# Redesigning an antibody Fv against UPF0291 protein C0604_09685

The target is UPF0291 protein C0604_09685, from the Terrabacteria group.

Target sequence: MKEKERLDRINQLARKQKSEGLSEEEKKEQKILREEYLKAFRKQFRQQLDSIRIVDEKDKNKGMN

Starting Fv, numbered sequentially along each chain: VH: QVQLVESGGGLVQPGGSLRLSCAASGFTFSNYAMSWVRQAPGKGLEWVSAIVPGVDMTYYADSVKGRFTISRDNSKNTLYLQMNSLRAEDTAVYYCARVGFTRDEDLAFDVWGQGTLVTVSS VL: QSALTQPASVSGSPGQSITISCTGTSSDIGGYGAVSWYQQHPGKAPKLMIYGDSNRPSGVSNRFSGSKSGNTASLTISGLQAGDEADYYCSSDLGDEIRAVFGTGTKVEIK

Co-folded model of the target and the binder:
Amino acid sequence: MKEKERLDRINQLARKQKSEGLSEEEKKEQKILREEYLKAFRKQFRQQLDSIRIVDEKDKNKGMN
Amino acid sequence: QVQLVESGGGLVQPGGSLRLSCAASGFTFSNYAMSWVRQAPGKGLEWVSAIVPGVDMTYYADSVKGRFTISRDNSKNTLYLQMNSLRAEDTAVYYCARVGFTRDEDLAFDVWGQGTLVTVSS
Amino acid sequence: QSALTQPASVSGSPGQSITISCTGTSSDIGGYGAVSWYQQHPGKAPKLMIYGDSNRPSGVSNRFSGSKSGNTASLTISGLQAGDEADYYCSSDLGDEIRAVFGTGTKVEIK
């Protein structure tokens, strides 16, 4: 579960950064892991801008039920 | 329908603090990255901060780093911006924006709130 | 971060076409991110008009079209109407963060 391991390590480094700070090696690790996560997140985004809709879009100030 | 509504703006003295809220509805908030974008009176848009869902990853513009904290509460469908050590230059309308991506991983802000005014004045 | 450069204003007559330029560098428009365009009427929130350089969200008129060449993106509004009078901002994704750089803004005026 490489994605879960990445997630857990990112969270661990974030907690350490807030409490005691990171070493230079940990800062480099954090940067790499965050870049990898964001790339995967962008690629796997389930609701994308270019999805096709059949129904009309409307301004959100009306009830539609 | 998808909606974002900001609140918490107001008048504050330099060095003061405010917390902005953005209530989201009409979409699965916990699946989306979210952003704050501000606009000083008579000026253009300036990106401020972003937060990634499901992981402790946040990003800040250099102008606010160390003073502002973005956070979210998925159980309340709410995005927050804690603003500390406010300066006159922080005076702006603050917009909550939803981050959208294309299949080619390109970013855009596809949903915006109406904004909340923060005025920092001595 | 340097703002993307846009003309302060562009004007046209009803029914004409106008083009708004947005110039950046190889670090943004010319390299990493696709361009998006936002329309903002006075006192209102921005509205997404173009994303991914040239795509329109559902509900945006095909009178709006986007293009990009080198370090410059363009928004073209054809069949200019009174309701198009607004400020327009370009934006470019910076790639390795969730952040954007915005253009300086262009006021479109109908004469």
């Amino acid at each position: 579960m490489k994605e879960k391991e990445r997630l857990d390590r990112i969270n661990q480094l974030a907690r350490k950064q807030k409490s005691e700070g990171l070493s230079e090696e940990e800062k480099k690790e954090q940067k790499i892991l965050r870049e990898e996560y964001l790339k995967a997140f962008r690629k796997q985004f389930r609701q994308q801008l270019d999805s096709i809709r059949i129904v009309d879009e409307k301004d959100k100030n009306k009830g539609m039920n | 329908q998808v909606q974002l509504v900001e609140s918490g703006g107001g008048l504050v003295q330099p060095g003061g603090s405010l917390r902005l809220s953005c209530a989201a509805s009409g979409f699965t908030f916990s699946n989306y990255a979210m952003s704050w974008v501000r606009q000083a009176p008579g000026k253009g848009l300036e990106w401020v901060s972003a937060i990634v869902p499901g992981v402790d990853m946040t990003y800040y513009a250099d102008s606010v780093k160390g003073r502002f904290t973005i956070s979210r509460d998925n159980s309340k469908n709410t995005l927050y911006l804690q603003m500390n050590s406010l300066r006159a230059e922080d005076t702006a309308v603050y917009y909550c924006a939803r981050v959208g991506f294309t299949r080619d991983e390109d970013l855009a802000f596809d949903v915006w709130g109406q904004g909340t005014l923060v005025t920092v004045s001595s | 971060q340097s703002a993307l450069t846009q003309p302060a204003s562009v004007s046209g007559s009803p029914g004409q076409s106008i083009t708004i330029s947005c110039t950046g560098t190889s670090s943004d428009i010319g390299g990493y991110g696709a361009v998006s365009w936002y329309q903002q009427h006075p006192g209102k929130a921005p509205k997404l008009m173009i994303y991914g350089d040239s795509n329109r969200p559902s509900g945006v008129s095909n009178r709006f079209s986007g293009s990009k060449s080198g370090n410059t993106a363009s928004l073209t509004i054809s069949g200019l109407q009174a309701g198009d009078e607004a400020d327009y901002y370009c934006s470019s994704d910076l790639g390795d963060e969730i952040r954007a750089v915005f253009g300086t803004g262009t006021k479109v005026e109908i004469k």

All structures and outcomes here are computed predictions, and none has been checked by experiment.

## Step 1: H:P53I/H:F101R

We begin with H:P53I/H:F101R (H: and L: mark the antibody's heavy and light chains, and target residues have no prefix). H:P53 in CDR-H2 rests against F41, while H:F101 in CDR-H3 lies against R42 and F45 and shares a backbone hydrogen bond with L49.

The pair is predicted to be harmful, so the starting design remains the parent sequence. The variant cannot be placed reliably on the target. Trading an aromatic ring for a positive charge beside R42 is a plausible cause, but so is losing the proline's rigidity.

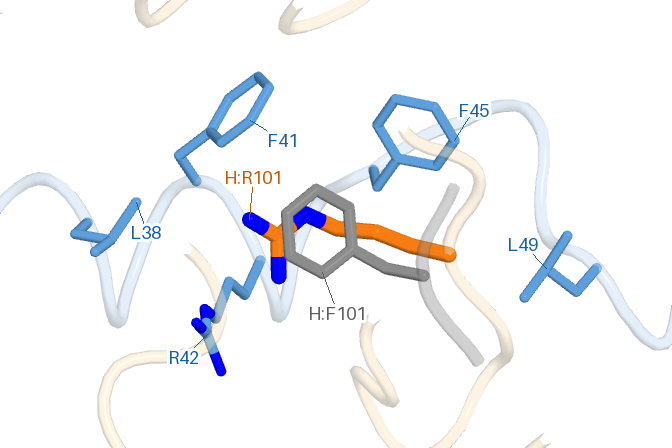
H:F101R overlaid on the parent pose near R42, F45 and L49, with the old side chain gray, the new one orange and target residues blue. In every panel, a dashed line is a polar contact in that particular model; only those that persist from model to model count as bonds in the text.

## Step 2: H:D56Q/H:R103Y

H:D56Q/H:R103Y replaces two charged residues. H:D56 in CDR-H2 touches N11 and A14, with a backbone hydrogen bond to N11 and a salt bridge to K18. H:R103 in CDR-H3 contacts Q48 and pairs with D50.

This variant comes out behind in the prediction, with no dependable pose. Neither new residue can form a salt bridge, though the two bridges need not matter equally.

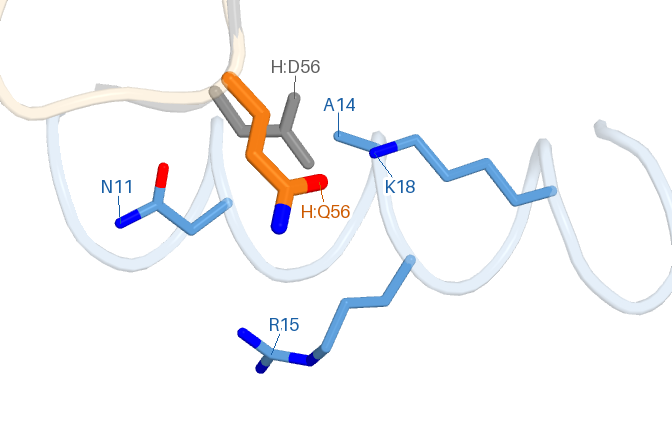
H:D56Q superimposed on the parent pose beside N11, A14 and K18.

## Step 3: H:M57N

H:M57N acts alone on a CDR-H2 methionine nestled among I10, R34 and Y37.

The substitution is predicted to be harmful, and the binding geometry becomes uncertain. Asparagine is shorter and more polar, so it probably covers this largely nonpolar patch poorly.

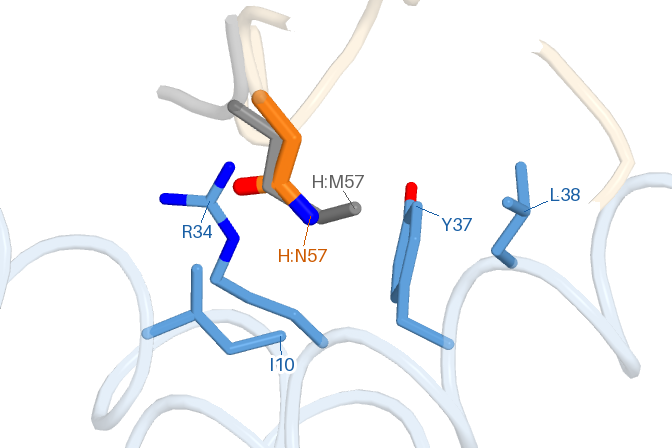
H:M57N laid onto the parent pose among I10, R34, Y37 and L38.

## Step 4: H:V55M

In the same loop, H:V55M lengthens a side chain that meets L7, I10 and Y37.

Methionine comes out behind valine in the prediction, and no trustworthy pose emerges. Both are hydrophobic, which suggests that valine's compact shape matters here.

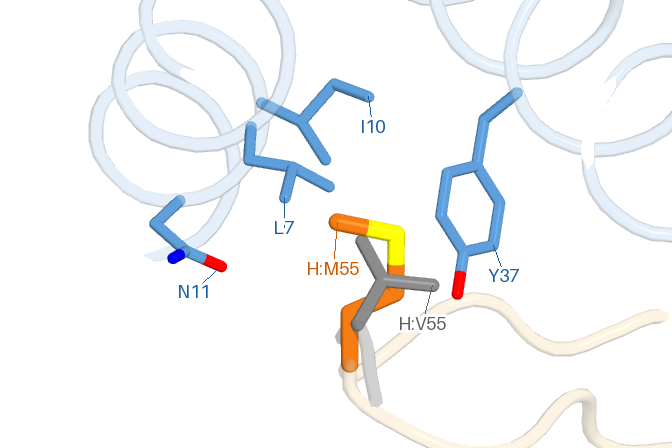
H:V55M beside L7, I10 and Y37.

## Step 5: H:D56E/L:D96V

H:D56E/L:D96V extends the acid paired with K18 and removes a CDR-L3 aspartate that sits near the similarly charged E35.

Together they are predicted to be harmful, leaving the complex poorly defined. Relieving a repulsion ought to help, so the longer glutamate may fit badly beside N11 and A14, although the valine could also be responsible.

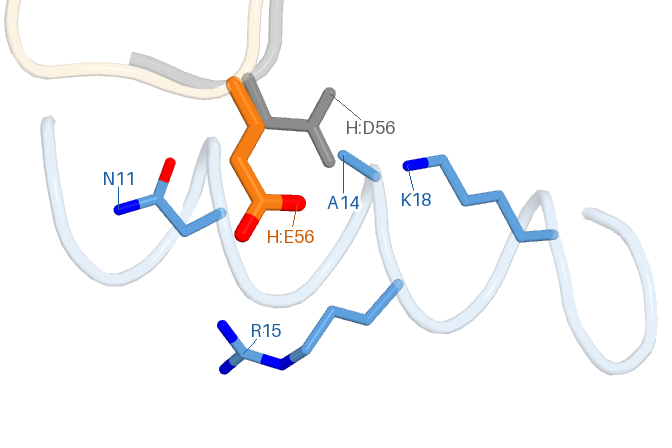
H:D56E with N11, A14, R15 and K18.

## Step 6: H:V55T/L:Y51R

H:V55T/L:Y51R puts a hydroxyl into the contact with L7, I10 and Y37 and replaces a framework tyrosine. L:Y51 leans on L49 and D50 and hydrogen bonds to their backbone.

In the prediction, the variant falls behind the parent sequence and lacks a reliable pose. Burying a polar group could be costly, as could losing the tyrosine ring, and this step cannot separate the two.

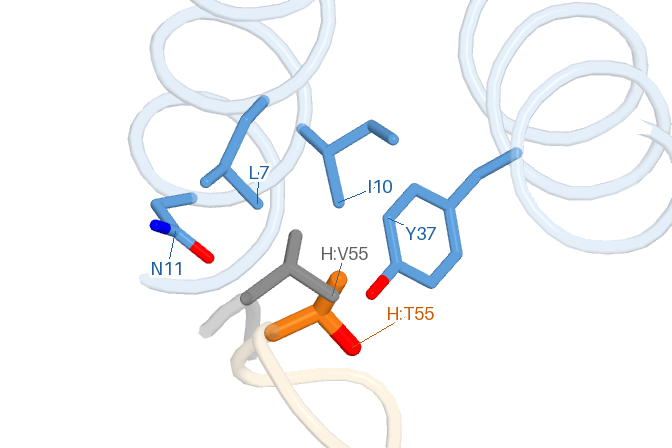
H:V55T near L7, I10, N11 and Y37.

## Step 7: H:V52F/H:D56W

H:V52F/H:D56W brings two aromatic rings into CDR-H2, where H:V52 touches Y37 and H:D56 meets N11, A14 and K18.

The combination is predicted to be harmful. There is no secure pose to inspect, but crowding and the missing charge partner for K18 are both reasonable suspects.

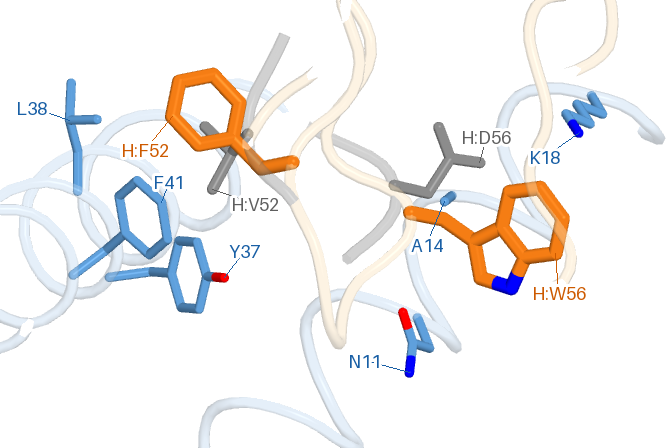
H:V52F/H:D56W with N11, A14, K18, Y37 and F41.

## Step 8: H:A108I

H:A108I enlarges a CDR-H3 alanine that only grazes L49.

It comes out ahead in the prediction and enters the parent sequence. The isoleucine has no consistent contact with the target, so contacts do not explain the gain. It may support the loop's conformation from within the antibody.

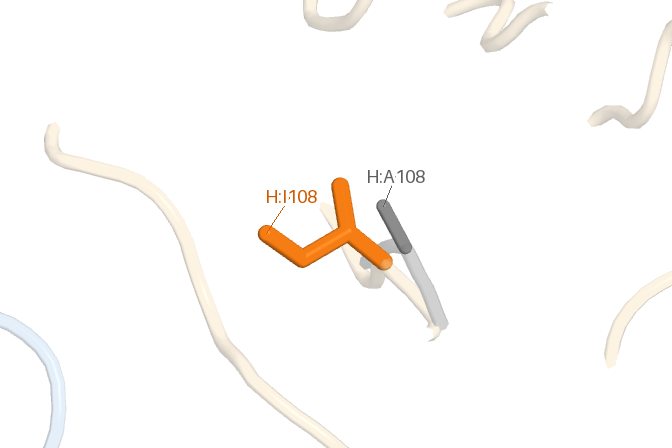
H:A108I with the old binder laid onto the new pose and no target residue near enough to draw.

## Step 9: H:D56T

H:D56T exchanges the aspartate facing N11, A14 and K18 for a small, neutral, branched residue.

This is predicted to be very harmful, and the Fv has no convincing placement. With no accompanying substitution, the loss belongs to this position. The aspartate probably supplies both charge and fit, since the variant containing glutamate also lost ground.

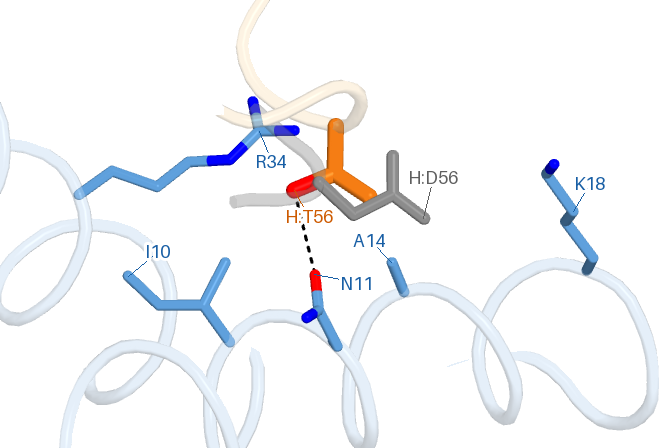
H:D56T surrounded by I10, N11, A14, K18 and R34.

## Step 10: H:N31I/L:I98L

H:N31I/L:I98L alters a CDR-H1 asparagine that brushes F41, F45 and Q48, along with a CDR-L3 isoleucine set against L38.

The pair is predicted to be helpful, and both substitutions are carried forward. H:I31 makes only glancing contact with F41 and Q48, while L:L98 stays on L38. A more hydrophobic residue may suit the neighbourhood of F41, but the contacts change too little to explain the gain or credit either substitution.

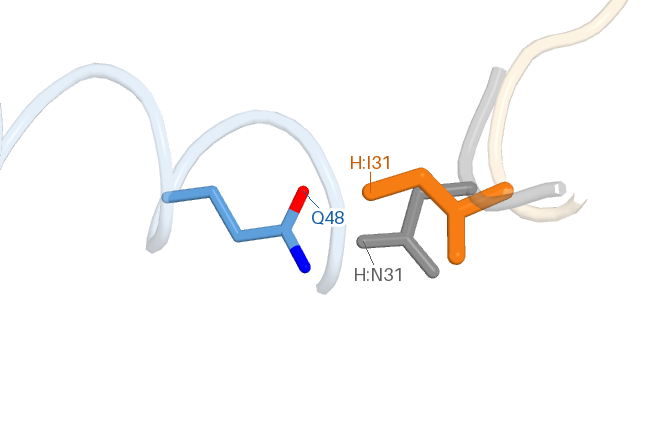
H:N31I next to Q48.

## Step 11: H:Y32S/H:E105G

H:Y32S/H:E105G trims two side chains. In the current parent sequence, H:Y32 in CDR-H1 sits on F45, and H:E105 in CDR-H3 lies along R42 and K43 with a backbone hydrogen bond to R42.

The trimmed variant comes out behind in the prediction. The pose shifts, H:S32 has no lasting target contact, and H:G105 keeps only the hydrogen bond. Lost packing at either site is a likely cause, and glycine may also loosen the loop.

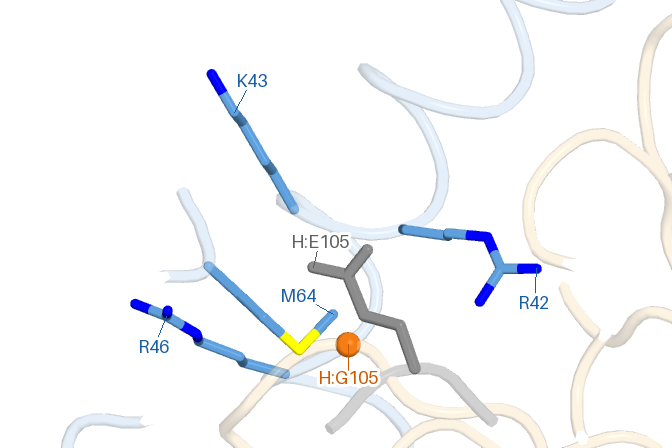
H:E105G with R42, K43 and R46.

## Step 12: H:V52F/H:R103D

H:V52F/H:R103D enlarges the valine now touching Y37 and F41 and reverses the charge of the arginine paired with D50.

The prediction puts this variant far behind. H:F52 reaches L38 as well as Y37 and F41, but the pose moves and H:D103 lies close to D50, acid against acid. L:D96 is no longer near E35, which evidently does not compensate. The ring may displace CDR-H2, or the new repulsion may disturb CDR-H3.

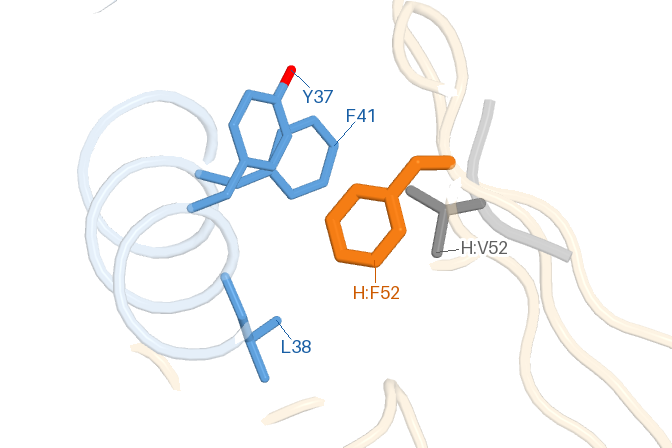
H:V52F against Y37, L38 and F41.

## Step 13: H:E105W

H:E105W places tryptophan where glutamate runs alongside R42 and K43.

The substitution is predicted to be strongly harmful, with no credible pose. A flexible acid presumably suits these two basic residues much better than a bulky, neutral ring does.

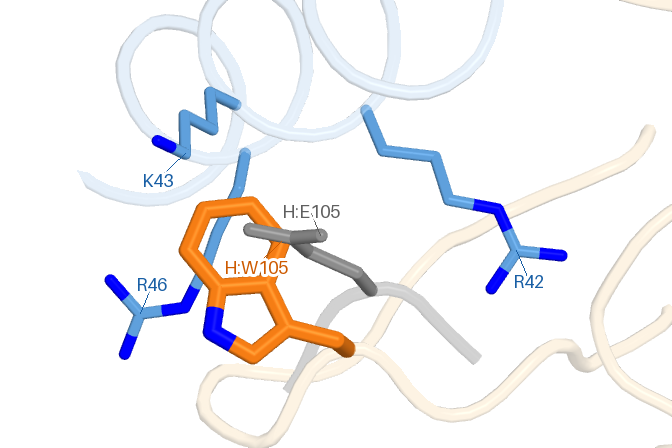
H:E105W beside R42, K43 and R46.

## Step 14: H:G100S/H:R103E

H:G100S/H:R103E changes two CDR-H3 residues, a glycine that just reaches F45 and the arginine that forms the salt bridge with D50.

The variant comes out ahead in the prediction and becomes the parent sequence. H:S100 now sits against F45, while H:E103 leaves D50 and lightly touches R46. The D50 salt bridge is therefore dispensable in this setting. The added packing may help, and glutamate seems to avoid the repulsion that aspartate met in step 12, but neither substitution is tested alone.

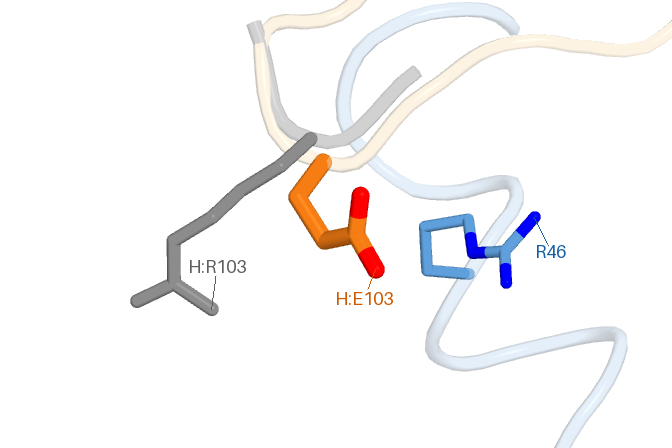
H:R103E near R46, with the old binder superimposed on the new pose.

## Step 15: H:F101Y/H:T102S

H:F101Y/H:T102S makes two conservative substitutions in CDR-H3. H:F101 now contacts F41, R42 and F45 and has a backbone hydrogen bond to R46, which H:T102 only skims.

The pair is predicted to be harmful. H:Y101 keeps the packing but loses the hydrogen bond, and H:S102 has no persistent contact. Elsewhere, H:A33 leaves F41, H:S100 leaves F45 and H:E105 loses its hydrogen bond to R42, while L:D96 comes against E35. The extra hydroxyl may nudge the loop out of position, though the serine could contribute.

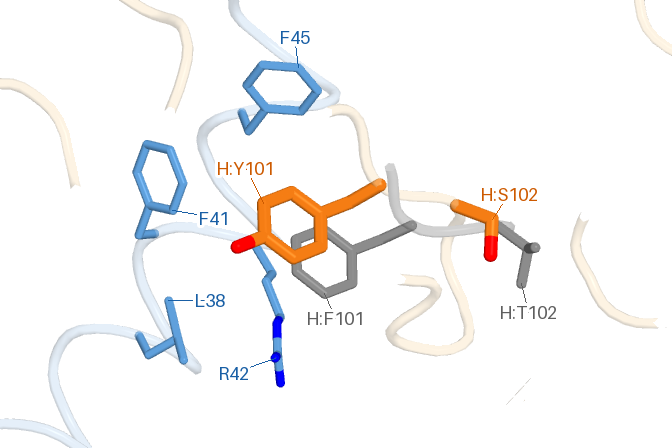
H:F101Y/H:T102S with L38, F41, R42 and F45.

## Step 16: H:Y32Q

H:Y32Q removes the CDR-H1 ring that now spans F45 and L49.

Glutamine comes out behind in the prediction. It retains F45 but not L49, and both the H:S100 contact with F45 and the L:G95 backbone hydrogen bond to R42 disappear. In keeping with step 11, a broad aromatic surface seems to suit this hydrophobic stretch of helix.

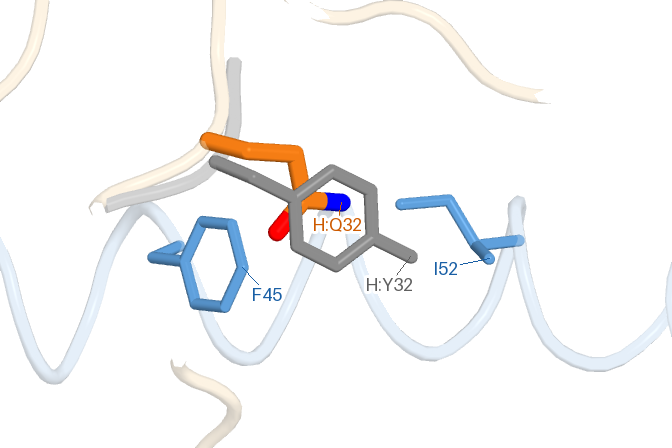
H:Y32Q near F45 and I52, with the old binder overlaid on the new pose.

## Step 17: H:A33V/H:M57E

H:A33V/H:M57E enlarges a CDR-H1 alanine on F41 and puts an acid in place of the methionine contacting I10, R34, Y37 and L38.

This combination is predicted to be very harmful and is not kept. H:V33 still meets F41. H:E57 keeps I10 and R34 and gains a salt bridge to the latter, but gives up Y37 and L38. H:V55 also loses I10, H:D56 its packing with N11, and L:G95 its hydrogen bond to R42. The salt bridge probably cannot repay the lost hydrophobic contact, consistent with step 3, although the valine may share the blame.

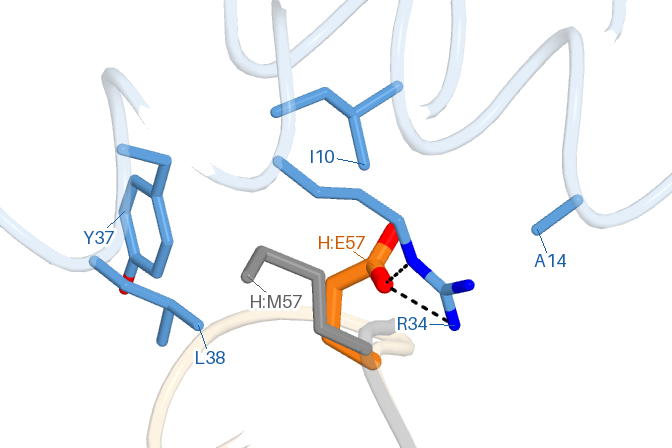
H:M57E among I10, R34, Y37 and L38.

## The resulting design

The best design comes from step 14 and carries H:N31I/H:G100S/H:R103E/H:A108I/L:I98L. It comes out far ahead of the start in the prediction, with moderate confidence in the modelled interface.

Final Fv: VH: QVQLVESGGGLVQPGGSLRLSCAASGFTFSIYAMSWVRQAPGKGLEWVSAIVPGVDMTYYADSVKGRFTISRDNSKNTLYLQMNSLRAEDTAVYYCARVSFTEDEDLIFDVWGQGTLVTVSS VL: QSALTQPASVSGSPGQSITISCTGTSSDIGGYGAVSWYQQHPGKAPKLMIYGDSNRPSGVSNRFSGSKSGNTASLTISGLQAGDEADYYCSSDLGDELRAVFGTGTKVEIK

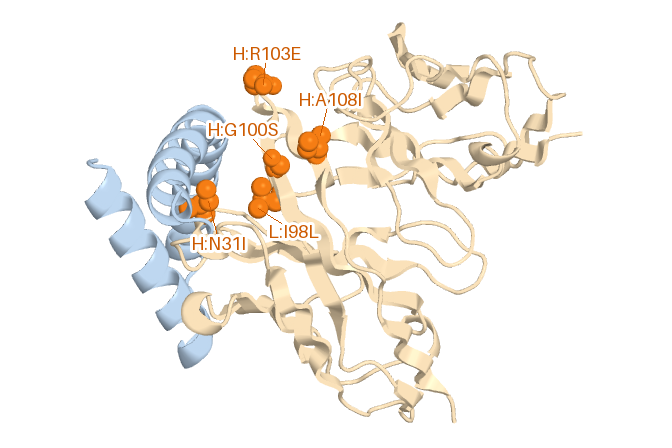
The whole final complex, with the target pale blue, the binder pale orange and side chains that differ from the start shown as orange spheres.

## What this target wants from a binder

The predictions favor close hydrophobic coverage of the helical surface formed by I10, Y37, L38, F41, F45, L49 and I52, with acidic partners for K18 and R42.

In CDR-H2, they favor a compact hydrophobic residue at H:V55, a short acid at H:D56 facing K18, and a long nonpolar side chain at H:M57 reaching Y37 and L38. Single substitutions support each of these preferences. Keeping H:V52, H:P53 and the nearby H:A33 small around F41 also looks preferable, though that rests on paired substitutions.

Around F45, the favored residues are aromatic: H:Y32 and, less directly tested, H:F101. R42 is held by backbone hydrogen bonds from H:E105 and L:G95 and a salt bridge from L:D93, with the flexible acid of H:E105 lying along R42 and K43.

The predicted gains come from around these central contacts. In the final model, H:I31 reaches L49 and I52, H:S100 meets F45, and L:L98 covers L38. H:A108I is the only gain isolated to one substitution, and it appears to act indirectly.

The predictions argue against adding bulk to CDR-H2 or at H:E105, making hydrophobic contacts polar, and removing the H:Y32 ring. Salt bridges need judging individually: every variant that alters the partner of K18 falls behind, yet the best design does without the bridge to D50, and a new bridge to R34 does not rescue a variant that loses packing.